The target was YpzA, an uncharacterized protein from Bacillus subtilis. The site lay on its helices, where small and aliphatic side chains sit beside polar and acidic ones.

Target sequence: MTSEFHNEDQTGFTDKRQLELAVETAQKTTGAATRGQSKTLVDSAYQAIEDARELSQSEELAALDDPEFVKQQQQLLDDSEHQLDEFKE

Starting nanobody, numbered sequentially along the chain: EVQLVESGGGVVQPGGSLRLSCAASGFSVGLFRMAWYRQAAGIERELIASIFTIGLTRYVDSVKGRFTISRDNSENTMYLQMNSLRAEDTGLYYCARWNGRRGEPDYWGQGTLVTVSS

In silico complex, binder last:
Amino acid sequence: MTSEFHNEDQTGFTDKRQLELAVETAQKTTGAATRGQSKTLVDSAYQAIEDARELSQSEELAALDDPEFVKQQQQLLDDSEHQLDEFKE
Amino acid sequence: EVQLVESGGGVVQPGGSLRLSCAASGFSVGLFRMAWYRQAAGIERELIASIFTIGLTRYVDSVKGRFTISRDNSENTMYLQMNSLRAEDTGLYYCARWNGRRGEPDYWGQGTLVTVSS
């Protein structure tokens, strides 16, 4: 009966908040990686970015029809990835 | 060095439960996306459950509502609680660490066998 429901409070607000948290995590781990300069921190920062990017491309967010919000979050991820790419060079 | 060691597999009757553990070393489970895969005889490994860095979980349809992935960061261990087991759940269960740059796992455990038989 409930196999189609993964999370009962999955709403538009919840989806946006999950993406915001994932982007915040990516930003914080990127800062820690550039400051700490270890391979483990760099690996975890890229993982956090990938998690957030996957969430930003979800069908659930596309259904909310708020492309400006998604674009802004994706830009923040691009900024973090750029910082890591230049640092890792 | 990164290591993943699964445990908790065994033989169980249909409708039974098992809890699998994946003990990690060399990294913090809370900082990576982690996943459980299973492999039945003659079939490629299939992803069945994952847990994102922020704690969000995903499941394939065949296990939704029956399996629960979780983690305990203080023990550096990931779990798979399997309830309402069926014969088709029989297989070798692997834990894996996701690699965000590659878009696929980069480290695997050796697997733990689960047999569901009547």

All structures and binding effects here were computed rather than measured, and may be mistaken. Each round mutated the parent, the best design so far.

The first round changed glycine 30 to serine in CDR1 and tryptophan 98 to alanine in CDR3. Gly30 had no steady target contact, and Trp98 only grazed target Gln47. Predicted binding was stronger than the parent's, and both mutations were kept. Neither new residue added contacts, but the pose shifted: binder Arg33 and Leu56 now packed against target Gln47 and Leu55, respectively, while other CDR1 packing was lost. Removing the bulky indole may have let the loops settle differently, although the serine could also have contributed.

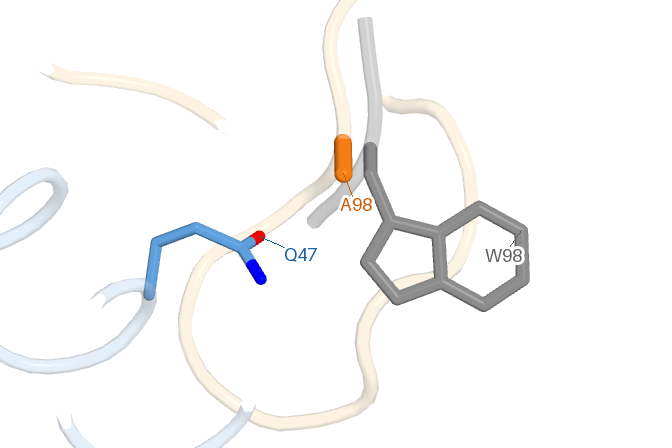
Tryptophan 98 to alanine beside target Gln47, with the old side chain gray, the new one orange and the target blue. Throughout, dashed lines are the polar contacts of just the one model drawn; the discussion ignores those that don't recur across predictions.

Round two changed phenylalanine 52 to tyrosine in CDR2 and arginine 101 to lysine in CDR3. Phe52 lay against target Asp51 and Leu55. Arg101 hydrogen-bonded to target Tyr46 and formed salt bridges with Glu81 and Asp85. The pair was predicted to lower binding and was dropped. In a shifted pose, Tyr52 hydrogen-bonded to target Glu54 but left Leu55, while Lys101 kept only its packing on Tyr46. The new bond apparently did not repay these losses.

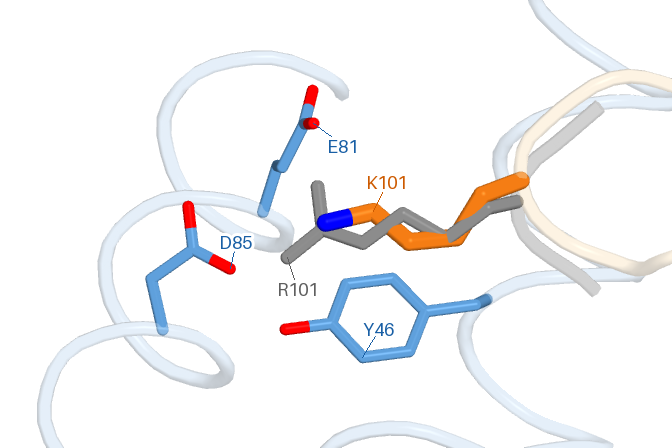
Arginine 101 to lysine, with target Tyr46, Glu81 and Asp85.

Next came phenylalanine 32 to glutamate in CDR1 and leucine 56 to phenylalanine in CDR2. Phe32 rested on target Thr40, Asp43 and Ser44, and Leu56 on Gln18 and Leu55. With these in place, modelled engagement was far worse than the parent's. No reliable pose emerged, so contacts could not explain the result, though a carboxylate near target Asp43 would plausibly be repelled.

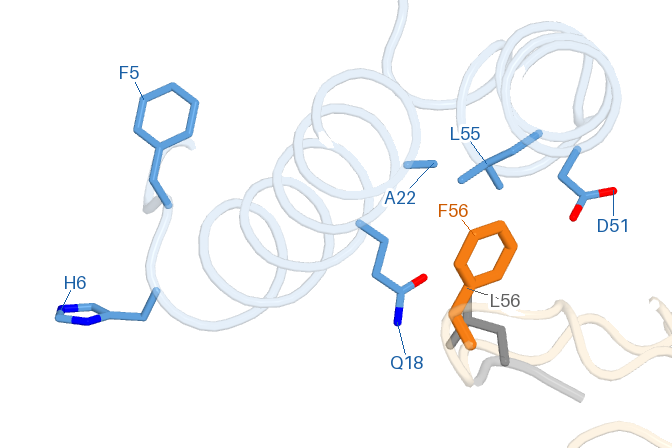
Leucine 56 to phenylalanine, with target residues including Gln18 and Leu55.

Round four changed threonine 53 to isoleucine in CDR2 and asparagine 99 to serine in CDR3. Thr53 hydrogen-bonded to target Asp51 through both backbone and side chain, while Asn99 brushed Gln47. Predicted binding was far stronger, and this design became the parent. Ile53 kept the backbone bond and packed against target Gln47 and Ala48, and Ser99 made a backbone hydrogen bond to Gln47. Covering the helix with a nonpolar side chain may have been worth more than the lost hydroxyl bond, but the two mutations were not separated.

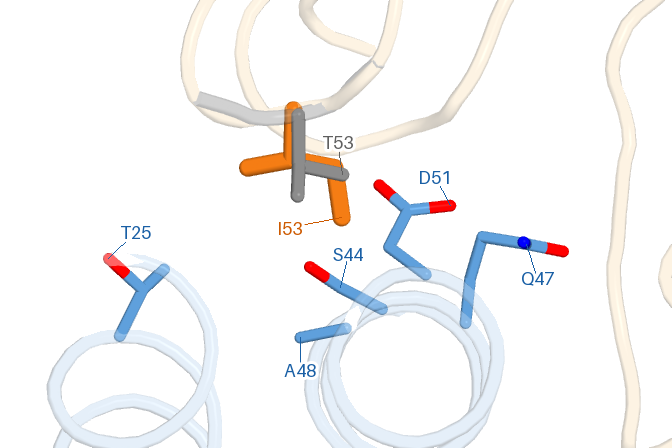
Threonine 53 to isoleucine, with target Gln47, Ala48 and Asp51.

Round five changed serine 28 to threonine in CDR1 and proline 105 to serine in CDR3. Neither original residue touched the target steadily. Introducing the pair was predicted to leave binding about the same, so the parent stayed. The new residues also stood clear of the target, and contacts gained and lost elsewhere seemed to balance.

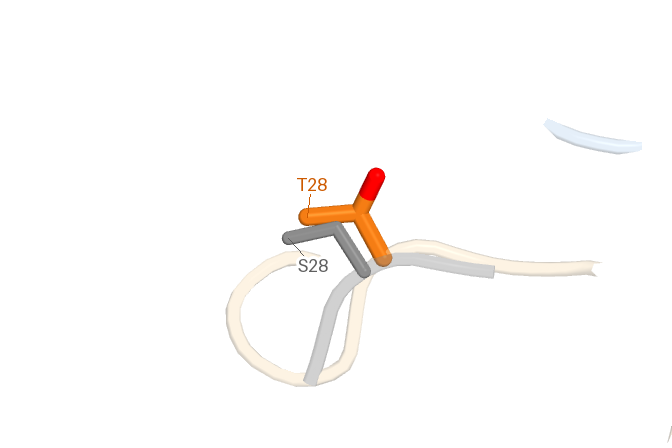
Serine 28 to threonine, with no target residue near enough to draw.

The sixth round changed isoleucine 53 to threonine and leucine 56 to tyrosine. Ile53 covered target Gln47 and Ala48, and Leu56 met Gln18 and Leu55. The variant was predicted to engage the target far worse than the parent, and it could not be placed with confidence. Lost nonpolar packing at 53 or crowding by a ring at 56 were possible causes.

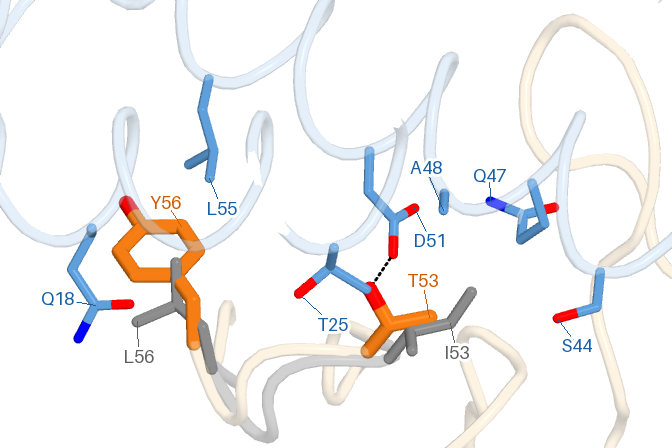
Isoleucine 53 to threonine and leucine 56 to tyrosine, with target Gln18, Gln47, Ala48 and Leu55.

Round seven changed isoleucine 54 to threonine in CDR2 and alanine 98 to valine. Ile54 sat against target Leu21, Ala22 and Thr25, while Ala98 scarcely reached Gln47. Against the parent, computed binding was far weaker. Thr54 kept the same neighbors and Val98 packed against Gln47, while binder Phe52 and Leu56 lost some packing. The contacts did not readily explain so large a drop, but a hydroxyl may be costly to bury in this largely nonpolar patch.

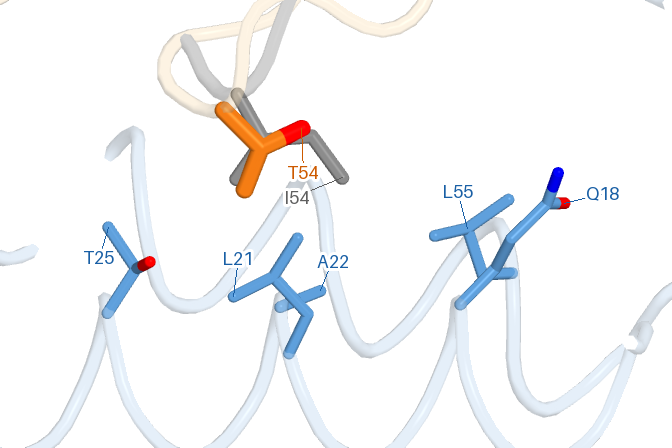
Isoleucine 54 to threonine, with target Leu21, Ala22 and Thr25.

Round eight combined phenylalanine 52 to leucine with isoleucine 53 to threonine. Phe52 spanned target Asp51, Glu54 and Leu55, next to Ile53 on Gln47 and Ala48. These mutations were predicted to lower binding sharply. Leu52 no longer reached Glu54, and Thr53 regained its side-chain bond to Asp51 but gave up the isoleucine's packing. The smaller side chains probably covered too little of the helix.

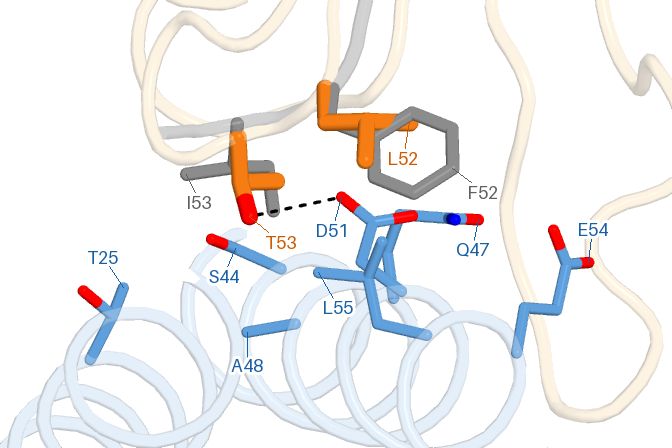
Phenylalanine 52 to leucine and isoleucine 53 to threonine, with target Gln47, Ala48, Asp51, Glu54 and Leu55.

The ninth round changed isoleucine 53 to tyrosine and isoleucine 54 to tryptophan. Their packing partners included target Ala48 and Ala22, respectively. With both aromatics in place, modelled engagement was far worse than the parent's. There was no dependable pose to inspect, but large rings may not fit where the loop lies so close to the helices.

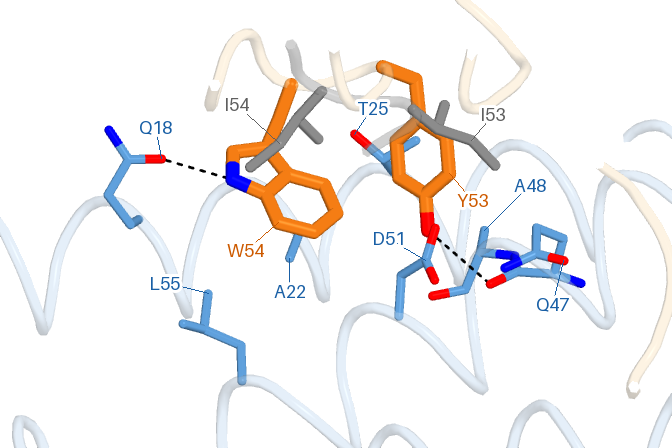
Isoleucine 53 to tyrosine and isoleucine 54 to tryptophan, with target Ala22, Thr25, Gln47 and Ala48.

Round ten changed arginine 33 to histidine in CDR1 and isoleucine 54 to valine. Arg33 formed salt bridges with target Asp51 and Glu54, and Ile54 touched Leu21, Ala22 and Thr25. Predicted binding was weaker than the parent's. His33 hydrogen-bonded to Asp51 but made neither salt bridge, and Val54 reached only Thr25. Both the lost charge and the shorter side chain could have mattered.

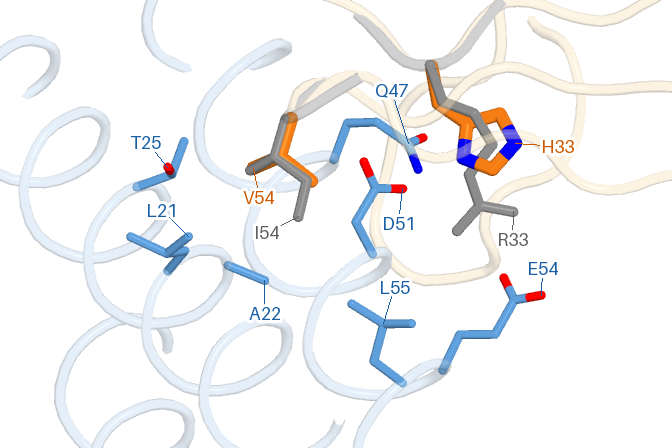
Arginine 33 to histidine and isoleucine 54 to valine, with target Leu21, Ala22, Thr25, Asp51 and Glu54.

Round eleven paired isoleucine 54 to valine with arginine 101 to tyrosine. Ile54 occupied the same patch, while Arg101 lay on target Tyr46 and paired with Glu81 and Asp85. Introducing them lowered computed binding. Val54 again fell short of target Leu21, and Tyr101 found no steady partner, suggesting that lost packing, lost charge pairing or both were responsible.

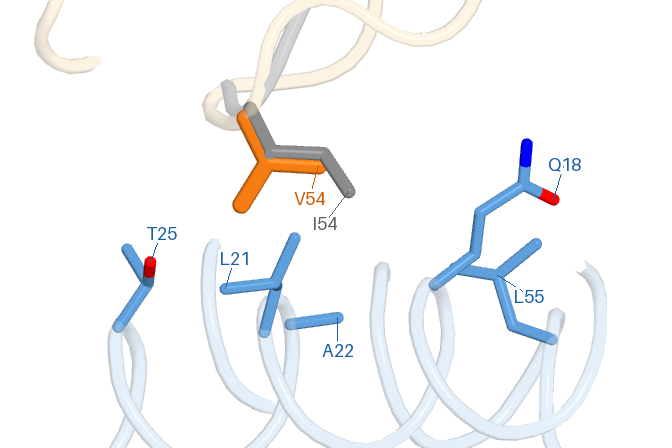
Isoleucine 54 to valine, with target Leu21, Ala22 and Thr25.

The twelfth round changed arginine 33 to leucine and, in CDR2, arginine 58 to leucine. Both arginines formed salt bridges with target Glu54, and Arg33 also with Asp51. This variant was expected to engage the target far worse than the parent. Its pose was too uncertain to interpret, although leucines could offer those carboxylates neither charge nor side-chain hydrogen bonds.

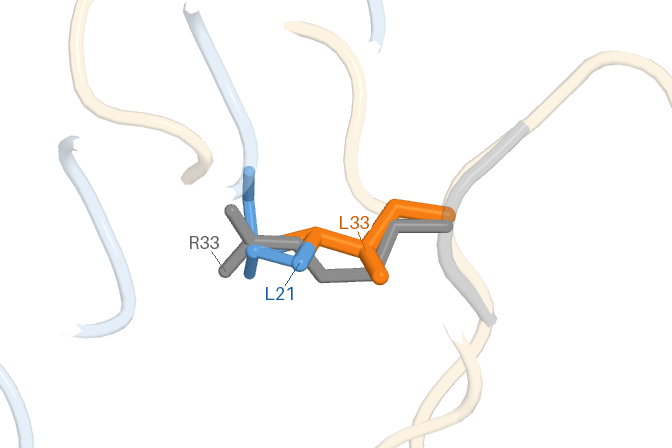
Arginine 33 to leucine, with the old binder laid onto the new pose and target Leu21 drawn.

Round thirteen changed serine 28 to threonine and, in CDR3, aspartate 106 to isoleucine. Ser28 had no lasting contact, and Asp106 lay near the like charge of target Asp43. Predicted binding was stronger, and both mutations were carried forward. Neither new residue contacted the target steadily, and binder Arg101 lost its salt bridges to target Glu81 and Asp85. Relief of repulsion was the likelier explanation, since Thr28 had brought no evident gain in round five, but neither mutation was tested alone.

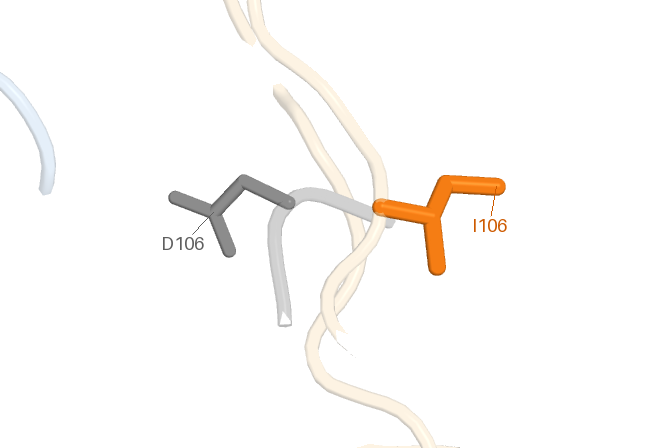
Aspartate 106 to isoleucine, with no target residue near enough to draw.

Round fourteen applied phenylalanine 52 to leucine and isoleucine 53 to threonine to the new parent. Here Phe52 touched target Asp51 and Leu55, and Ile53 still covered Gln47 and Ala48. The pair was again predicted to lower binding greatly. Leu52 kept both partners, but Thr53 missed Ala48, and a shift in pose took binder Ile54 off target Leu21. The original side chains probably helped seat the whole loop.

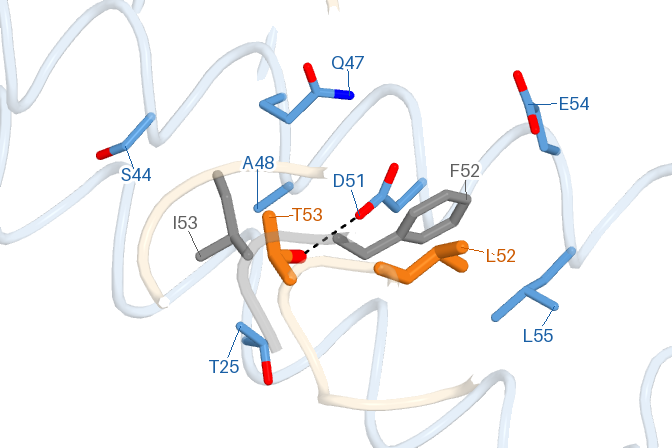
Phenylalanine 52 to leucine and isoleucine 53 to threonine, with target Gln47, Ala48, Asp51 and Leu55.

Round fifteen changed phenylalanine 32 to glutamine and isoleucine 53 to tyrosine. Phe32 lay across target Thr40, Asp43 and Ser44, and Ile53 on Gln47 and Ala48. With these in place, predicted engagement was far worse than the parent's. No trustworthy pose was available to show why, but losing a flat packing surface at 32 or overfilling position 53 were plausible reasons.

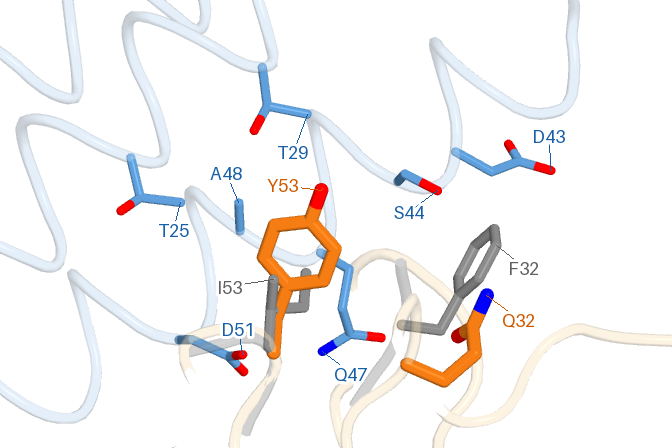
Phenylalanine 32 to glutamine and isoleucine 53 to tyrosine, with target Asp43, Ser44, Gln47 and Ala48.

The best design came from round thirteen and carried Thr28, Ser30, Ile53, Ala98, Ser99 and Ile106. It had a confidently modelled interface and was predicted to bind far better than the starting nanobody.

Final sequence: EVQLVESGGGVVQPGGSLRLSCAASGFTVSLFRMAWYRQAAGIERELIASIFIIGLTRYVDSVKGRFTISRDNSENTMYLQMNSLRAEDTGLYYCARASGRRGEPIYWGQGTLVTVSS

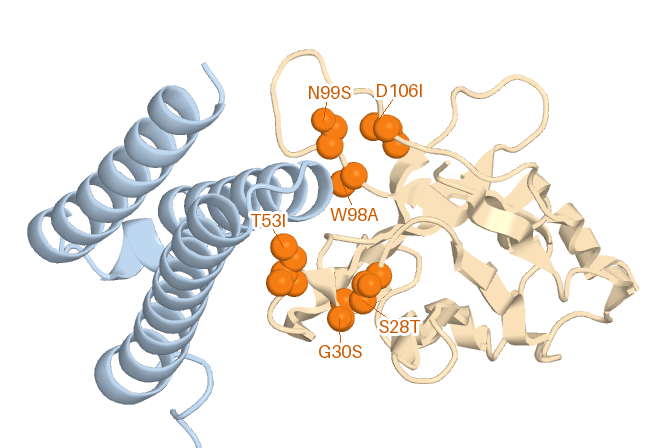
The final complex, with the target pale blue, the binder pale orange and side chains that differ from the start as orange spheres.

The predictions favored a nonpolar CDR2 of closely matched size. Binder Phe52 lay on target Asp51 and Leu55, Ile53 on Gln47 and Ala48, Ile54 on Leu21, Ala22 and Thr25, and Leu56 on Gln18 and Leu55. Around this core, they favored an aromatic ring at binder position 32, an arginine at 33 to pair with target Asp51 and Glu54, and another at 101 against target Tyr46. In CDR3, small residues at 98 and 99 and an uncharged one at 106 accompanied the gains.

Because mutations came in pairs, the preference at any single position remained an inference. The predictions nevertheless argued against large rings at binder positions 53, 54 and 56, shorter or more polar side chains at 52 through 54, removal of the interface arginines, and negative charge near target Asp43.